The target is a DUF1905 domain-containing protein, or one domain of it: MPVKYTIQHFGPGGMHFISLDAATAKKLSAKGNKRVLCRINDTIEIHAALMKTKEGMPYVMIGSKYLKKLKLKKGNVVKAEIKIDTSELQFNIPEEFAAVMDTDPKAKEIFNGLTDGNKRGLIALVNMVKSTDKKIERALKIAERIKYGITSPQKILKKEQL

The starting design is a 76-residue minibinder: DDYDYDFDDEEIAIKVLDFLKELSENPDEVAKEIAKELGKEKAFKVFDKILDILMELQLDDLAEKLMGFIEELENQ

Computed backbone of the complex, before any changes:
């Protein structure tokens, strides 16, 4: 059930956000849940964190790339449906990374055995690039190097002799 | 708006990861040093860019910690 939210902006140096009422935030935080799916204007779905200010106001930050994509700014009203994120990692997994893992069973097995934090760190390296070609290239490099025992996101891109 | 950082460049990506690791280990200390070196007004602009990167990378726990520091700094 979509609800209307106004895009707001924290003071100097803050991010754009939508604030939630207390009842909605209580439902979304049930059993300690911290991750939500936010479907905006029935067009995109964003994995986001349920956050709270020091004073206790619950909110969801909206990153600048989504605002640009949707052509939104402070003061705009959107319809959003916000639900508990029930996906396995509660994290955006780029199609390019998933495809590379599906074609490399040994890399996939090693990856699936990593901690969730390590998995997110490796996926973040793919998410940080813009183009599909570069996402594939980086995913292929990650898949290759984890098979050689290099699983640290901080080390996996470094130019070292193999 | 990728003019500040080219994440396609692996060398830049490595430097960003090293910074994010340092920030994750000592978030208040790193944020305080940035504020001390740049002054409050410029530091807020830098924090905004860091937050945008953290949100794009979905590093939400770190983004929440940095937001907490920003809120404290605003109240000083």
């Amino acid at each position: 059930m979509p609800v209307k939210y106004t895009i707001q902006h924290f003071g100097p140096g803050g991010m754009h956000f939508i604030s939630l009422d207390a009842a909605t935030a209580k439902k979304l935080s049930a059993k300690g849940n911290k991750r939500v799916l936010c479907r905006i204007n029935d067009t995109i779905e964003i994995h986001a964190a349920l956050m709270k200010t020091k004073e206790g106001m619950p909110y969801v930050m909206i990153g600048s790339k989504y605002l640009k994509k949707l052509k939104l700014k402070k003061g705009n009203v959107v319809k959003a449906e916000i639900k508990i994120d029930t996906s396995e990692l509660q994290f955006n997994i780029p199609e390019e990374f998933a495809a590379v893992m599906d074609t490399d069973p040994k890399a996939k097995e090693i990856f699936n055995g990593l901690t969730d934090g390590n998995k997110r760190g490796l996926i973040a390296l793919v998410n940080m690039v813009k183009s599909t070609d570069k996402k594939i290239e980086r995913a292929l490099k990650i898949a290759e190097r984890i098979k050689y025992g290099i699983t640290s996101p901080q080390k996996i891109l470094k130019k070292e002799q193999l | 708006d990728d003019y500040d950082y080219d994440f396609d460049d692996e060398e830049i990506a490595i430097k960003v990861l090293d910074f994010l690791k340092e920030l994750s280990e000592n978030p208040d200390e790193v944020a305080k040093e940035i504020a001390k070196e740049l002054g409050k007004e410029k530091a807020f602009k830098v924090f905004d860019k860091i937050l945008d990167i953290l949100m794009e990378l979905q590093l939400d726990d770190l983004a929440e910690k940095l937001m907490g520091f920003i809120e404290e700094l605003e109240n000083q």

At the site, the binder's helices 3 and 4 meet target loop residues Phe10 to Met15 and strands carrying Arg35, Met51 and Met61. The binder's opening loop, helix 1 and the end of helix 3 face target helices bearing Leu125, Met128 and Lys141. All structures and binding outcomes here are computed predictions, not measurements. Each variant makes one or more swaps in the template, the best design so far, and is compared with it.

Q: If the D8Y/D9L variant were built, would it be expected to bind better than the template?

A: Probably not; they would be about even. Binder Asp8 hydrogen-bonds to the backbone of target Lys130 and rests against Lys134, while binder Asp9 grazes target Arg138. Neither replacement finds a steady partner, so these loop contacts appear dispensable, or are offset by new ones elsewhere. The template stays.

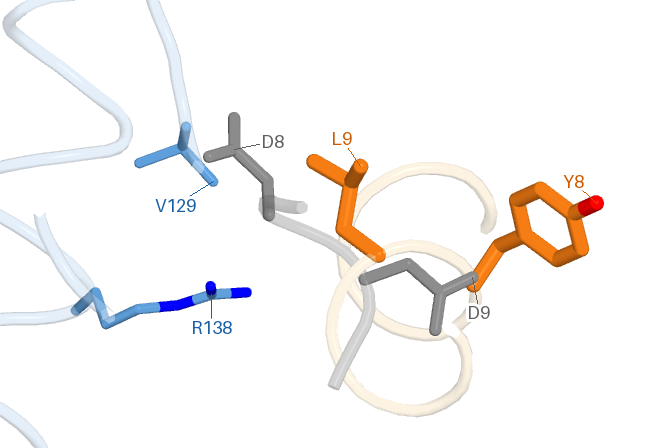
D8Y/D9L near target Val129 and Arg138, with the old binder overlaid on the new pose, old side chains gray, new ones orange and target residues blue. Only one of the repeated predictions is pictured each time, with dashes for its possible hydrogen bonds; the description keeps to bonds found in a majority of the models.

Q: Briefly, what does Q58E do to predicted binding?

A: It impairs it. Binder Gln58, in the loop after helix 3, lies against target Phe91 and Asn92 and hydrogen-bonds to the latter's backbone. The glutamate cannot be placed reliably, so a poorly accommodated negative charge is only a possible explanation.

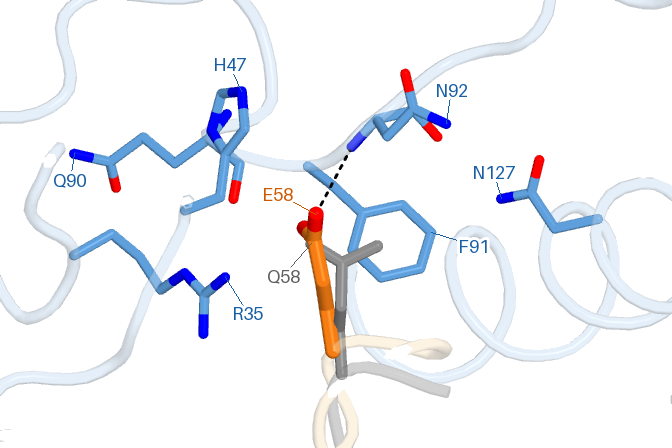
Q58E with target Arg35, Phe91 and Asn92.

Q: Choose one predicted label for E64Q/E71H/E72M: beneficial, detrimental or neutral.

A: Neutral. In binder helix 4, Gln64 turns a glancing approach into packing with target Met51 and hydrogen bonds to Tyr59 and the Lys52 backbone. Binder position 71 stays marginal, and position 72 loses its salt bridge to target Lys54. Gains and losses may cancel.

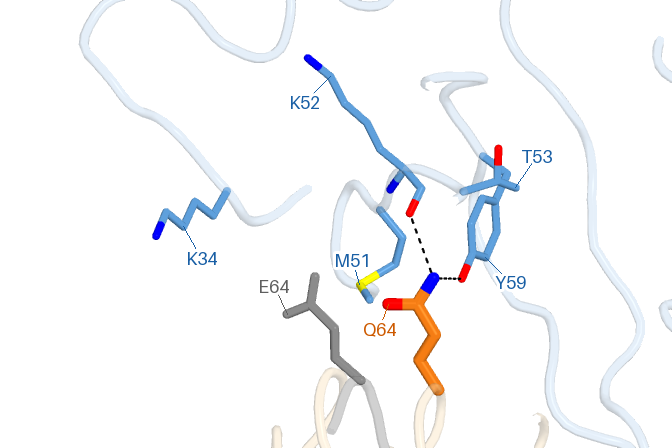
E64Q with target Met51, Lys52 and Tyr59.

Q: Would a D9V variant be expected to beat the template?

A: Probably not; they come out level. Aspartate and valine both merely brush target Arg138. Neighboring binder Phe7 loses its hold on target Met128 and Arg138 while contacts appear along binder helices 3 and 4, with no net benefit.

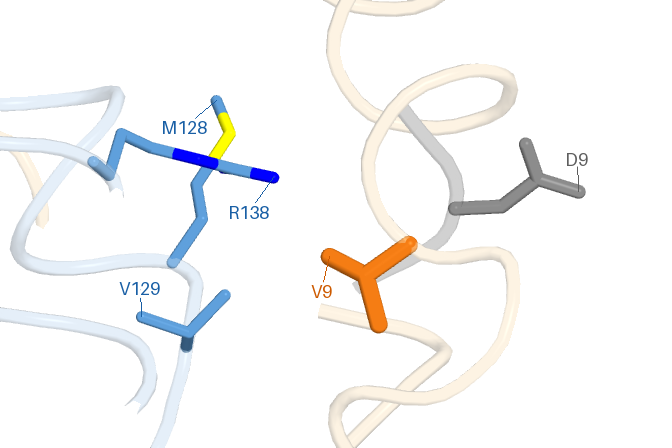
D9V with target Met128, Val129 and Arg138.

Q: In short, how does L57F/I70V affect modelled binding?

A: It improves it greatly, and this variant becomes the template. At the end of binder helix 3, Leu57 reaches target Ala124 and Met128; phenylalanine also covers Gly121 and Leu125. Its broad ring plausibly fills space left by the target's small glycine and alanine. In binder helix 4, position 70 goes from skimming target Pro12 and Gly13 to resting on Met15. Either swap, or both, could be responsible.

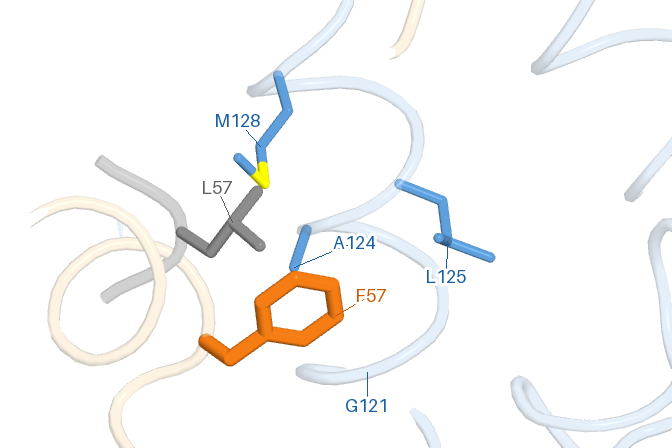
L57F with target Gly121, Ala124, Leu125 and Met128.

Q: Is D52A predicted to be beneficial, detrimental or neutral?

A: Detrimental. Asp52, in binder helix 3, hydrogen-bonds to both the backbone and side chain of target Ser64. Alanine's methyl group cannot accept hydrogen bonds and makes no lasting contact, which likely explains the decline.

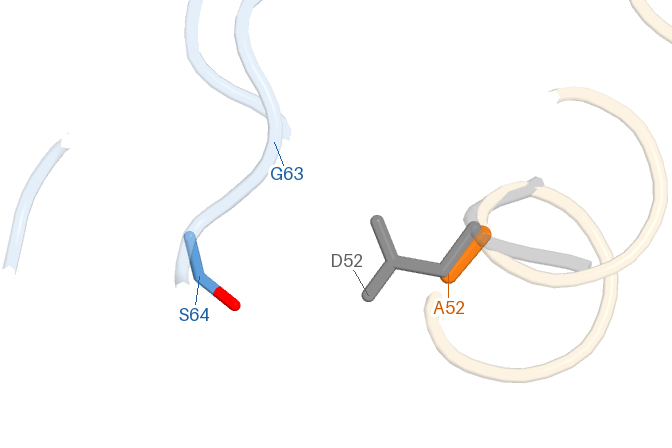
D52A with target Gly63 and Ser64.

Q: Assuming E64Q were built alone, would it be expected to outbind the template?

A: Most likely, yes, and it becomes the template. Both glutamate and glutamine sit against target Met51 and hydrogen-bond to the Lys52 backbone, so their own contacts do not explain the gain. Binder Met67 newly reaches target Met51, which may indicate a snugger fit of helix 4.

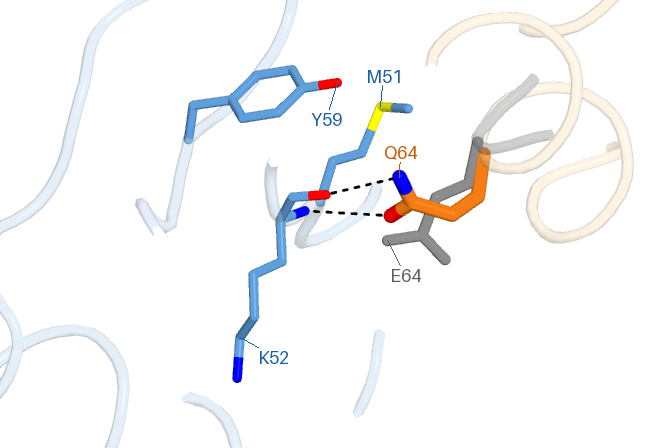
E64Q with target Met51, Lys52 and Tyr59.

Q: Briefly, what does D52L/E56N/E71R do to computed binding?

A: It impairs it severely. Binder Leu52 touches target Gly63 but gives up the hydrogen bonds to Ser64. Binder Asn56 keeps target Met128 but loses the salt bridge to Lys65. Binder Arg71 trades a hydrogen bond to the target's Lys54 backbone for a salt bridge with Glu55. The polar losses probably add up, though their shares cannot be separated.

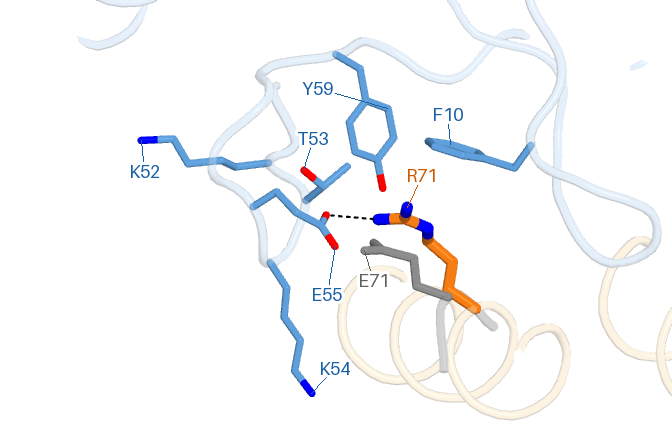
E71R with target Phe10, Thr53, Lys54 and Glu55.

Q: Which label fits the prediction for I12N/D48G/G68H: beneficial, detrimental or neutral?

A: Beneficial, and all three swaps enter the template. Where binder Gly68 hardly reaches target Lys54, histidine lies against it and hydrogen-bonds to the target's Lys52 backbone. Binder Gly48 surrenders aspartate's packing with target Gly14 and Met15 and its backbone hydrogen bond, while binder position 12 has no steady contact either way. The histidine is a plausible contributor, but no variant isolates it.

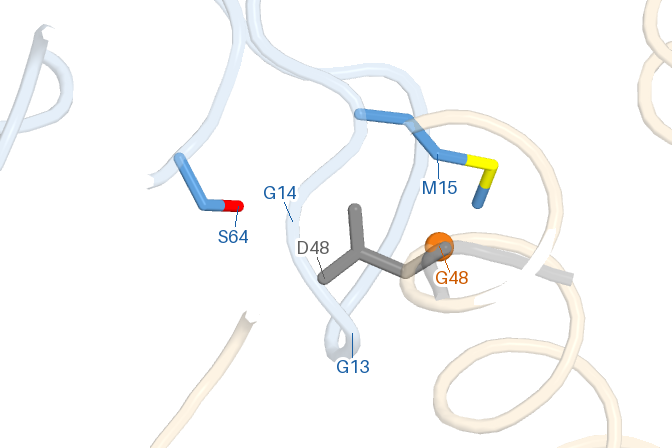
D48G with target Gly13, Gly14 and Met15.

Q: Would D1Q/E10G be expected to bind better than the template?

A: Probably not; they would be about equal. Binder position 1 has no stable partner before or after. In binder helix 1, losing Glu10 removes a salt bridge to target Lys141, but binder Glu11 forms one with target Lys159, perhaps compensating.

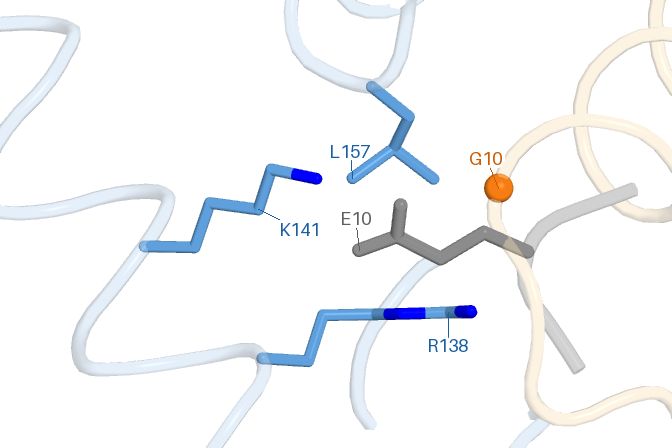
E10G with target Arg138, Lys141 and Leu157.

Q: In brief, what is the predicted effect of I53V on binding?

A: Essentially none. Ile53, in binder helix 3, leans on target Met128, and the shorter valine loses that touch. The contact seems expendable, perhaps because other binder residues also cover this methionine.

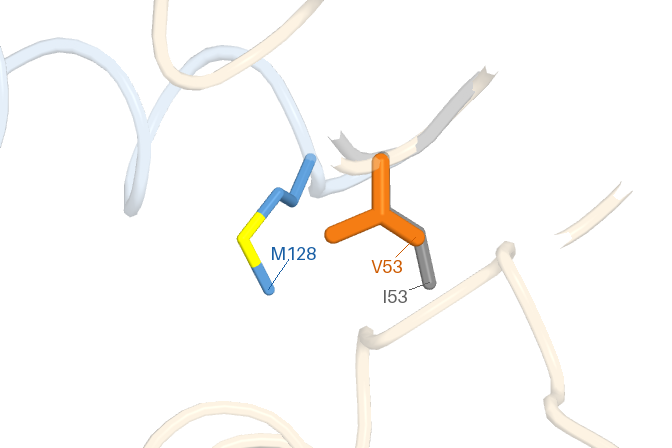
I53V with target Met128.

Q: Choose one predicted label for E71F: beneficial, detrimental or neutral.

A: Detrimental. Binder Glu71 contacts target Thr53 and hydrogen-bonds to the Lys54 backbone. Phenylalanine nestles among target Phe10, Thr53 and Tyr59 but loses that bond, and binder Phe44 and Val70 come away from target Met15. The added aromatic packing apparently fails to repay these losses.

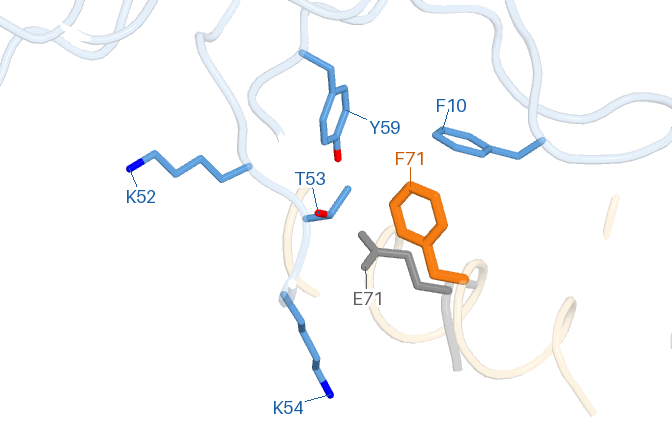
E71F with target Phe10, Thr53, Lys54 and Tyr59.

Q: If E41K were built, would it be expected to surpass the template?

A: Probably not; they would be even. Glu41, in binder helix 3, only grazes target Pro12, and lysine finds no regular partner. Reversing the charge seems to matter little at this edge of the interface.

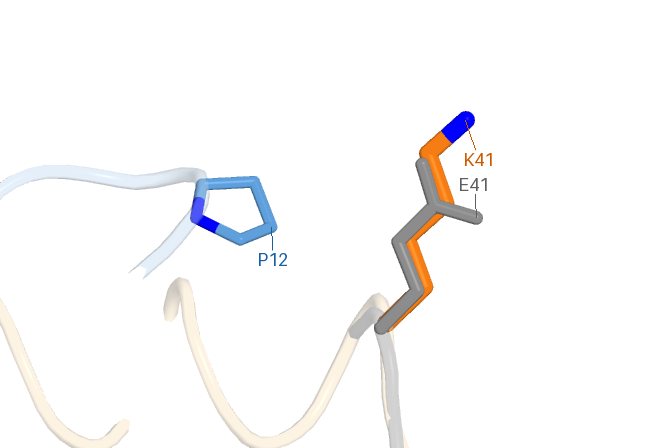
E41K with target Pro12.

Q: Briefly, how does D52S change predicted binding?

A: It impairs it. Serine can form hydrogen bonds, yet here it keeps none of binder Asp52's contacts with target Ser64. Together with the alanine result, this suggests that the position needs aspartate's reach or charge, beyond mere polarity.

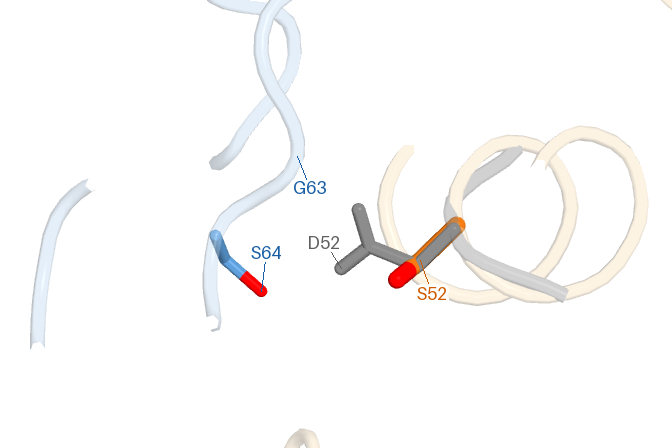
D52S with target Gly63 and Ser64.

Q: Is D2Q/D60V/E71D modelled as beneficial, detrimental or neutral?

A: Detrimental. In binder helix 4, Val60 still meets target Ala49 but cannot keep aspartate's salt bridge to Arg35. The shorter binder Asp71 loses target Thr53 and the Lys54 backbone, and sits near the like charge of target Glu55. Either change could be costly; binder position 2 makes no steady contact in either form.

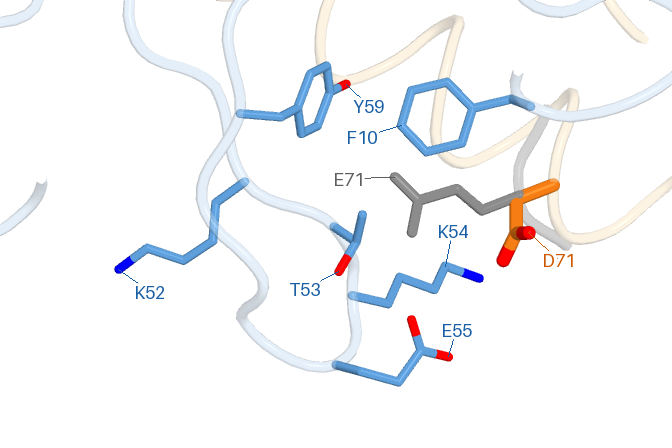
E71D with target Thr53, Lys54 and Glu55.

Q: Would a Q58G variant be expected to beat the template at binding?

A: Most likely, yes, and it becomes the template. Binder Gln58 by now lies against target Arg35, Phe91 and Arg120, hydrogen-bonding to the last, whereas glycine only skims Arg35 and Phe91. These contacts do not explain the gain. Glycine's flexibility may ease the turn between helices; elsewhere, binder Asp18 gains a hydrogen bond to target Gln154.

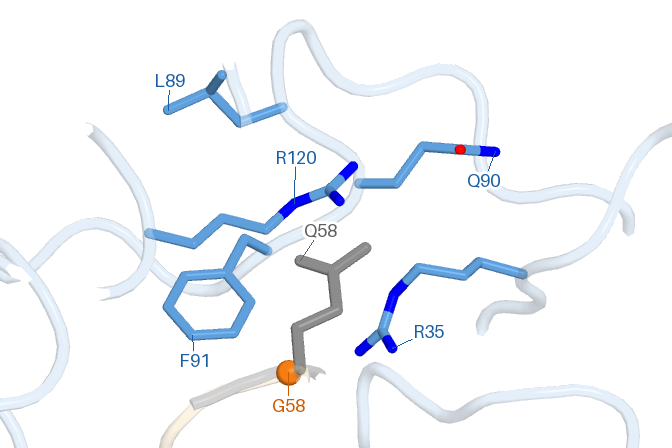
Q58G with target Arg35, Phe91 and Arg120.

Q: In short, what does M55F/F57Y/E74A do to modelled binding?

A: It impairs it. Binder Phe55 extends beyond methionine's partner, target Met61, to Ile46, Ala48, Gly63 and Tyr66. Binder Tyr57 gains target Gly121 but loses Leu125, and binder Ala74 drops a faint touch on target Phe10. Binder Phe44 and Val70 also leave target Met15, so the bulkier side chains may disturb the fit, though no single swap can be blamed.

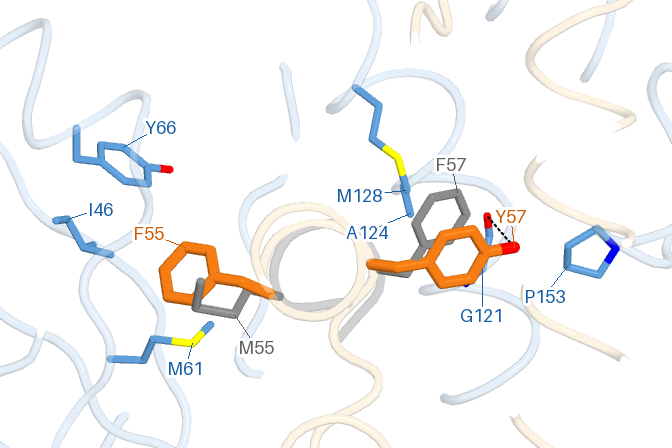
F57Y and M55F with target Ile46, Met61, Tyr66, Gly121, Ala124 and Met128.

Q: Which predicted label suits F57I/D60E: beneficial, detrimental or neutral?

A: Detrimental, by a large margin. Binder Ile57 retains target Ala124 and Met128 but misses Leu125. Binder Glu60 stays beside target Ala49 yet loses the Arg35 salt bridge despite keeping its charge. Shape and length probably matter, although the two effects are not separated.

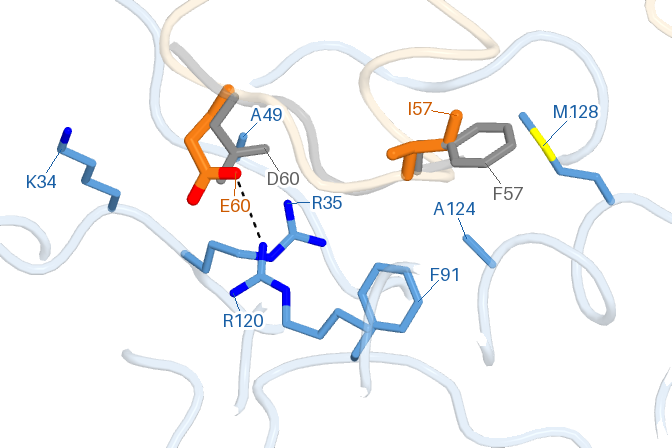
F57I/D60E with target Arg35, Ala49, Ala124 and Met128.

The best design carries I12N/D48G/L57F/Q58G/E64Q/G68H/I70V and is predicted to bind far better than the start, with a confidently modelled interface: DDYDYDFDDEENAIKVLDFLKELSENPDEVAKEIAKELGKEKAFKVFGKILDILMEFGLDDLAQKLMHFVEELENQ

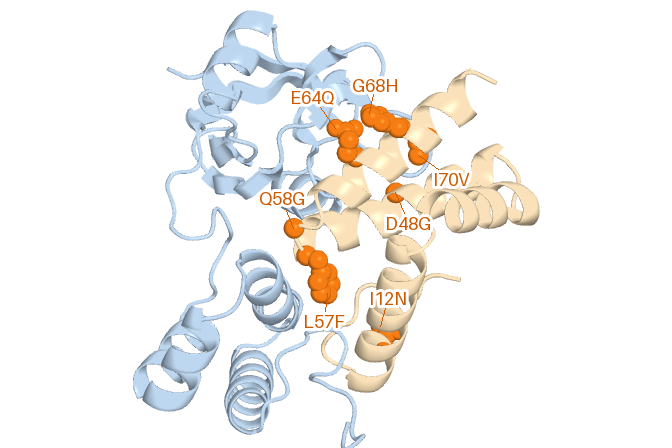
The whole final complex, with the target pale blue, the binder pale orange and side chains that differ from the start shown as orange spheres.

The predictions favor a binder with well-fitted hydrophobic side chains on two target patches. Binder Phe57 covers target Ala124, Leu125 and Met128, while binder Phe44, Leu51, Met55, Met67 and Val70 gather around target Met15 and Met61.

Around these patches, they favor polar groups of suitable length. The clearest case is binder Asp52, facing target Ser64. Binder Gln64, His68 and Glu71 hydrogen-bond to the target backbone at Lys52 and Lys54, and glycine is preferred in the binder loop at 58. Salt bridges from binder Asp60 to target Arg35 and from binder Glu56 to target Lys65 look worth keeping, though the evidence for them, as for binder Phe57, His68 and Val70, comes from combined swaps.

The predictions discourage replacing binder Asp52, placing glutamate at 58, or adding aromatic bulk at the expense of backbone hydrogen bonds and packing on target Met15. The swaps tried at binder positions 1, 8, 9, 10, 41 and 53 make little predicted difference.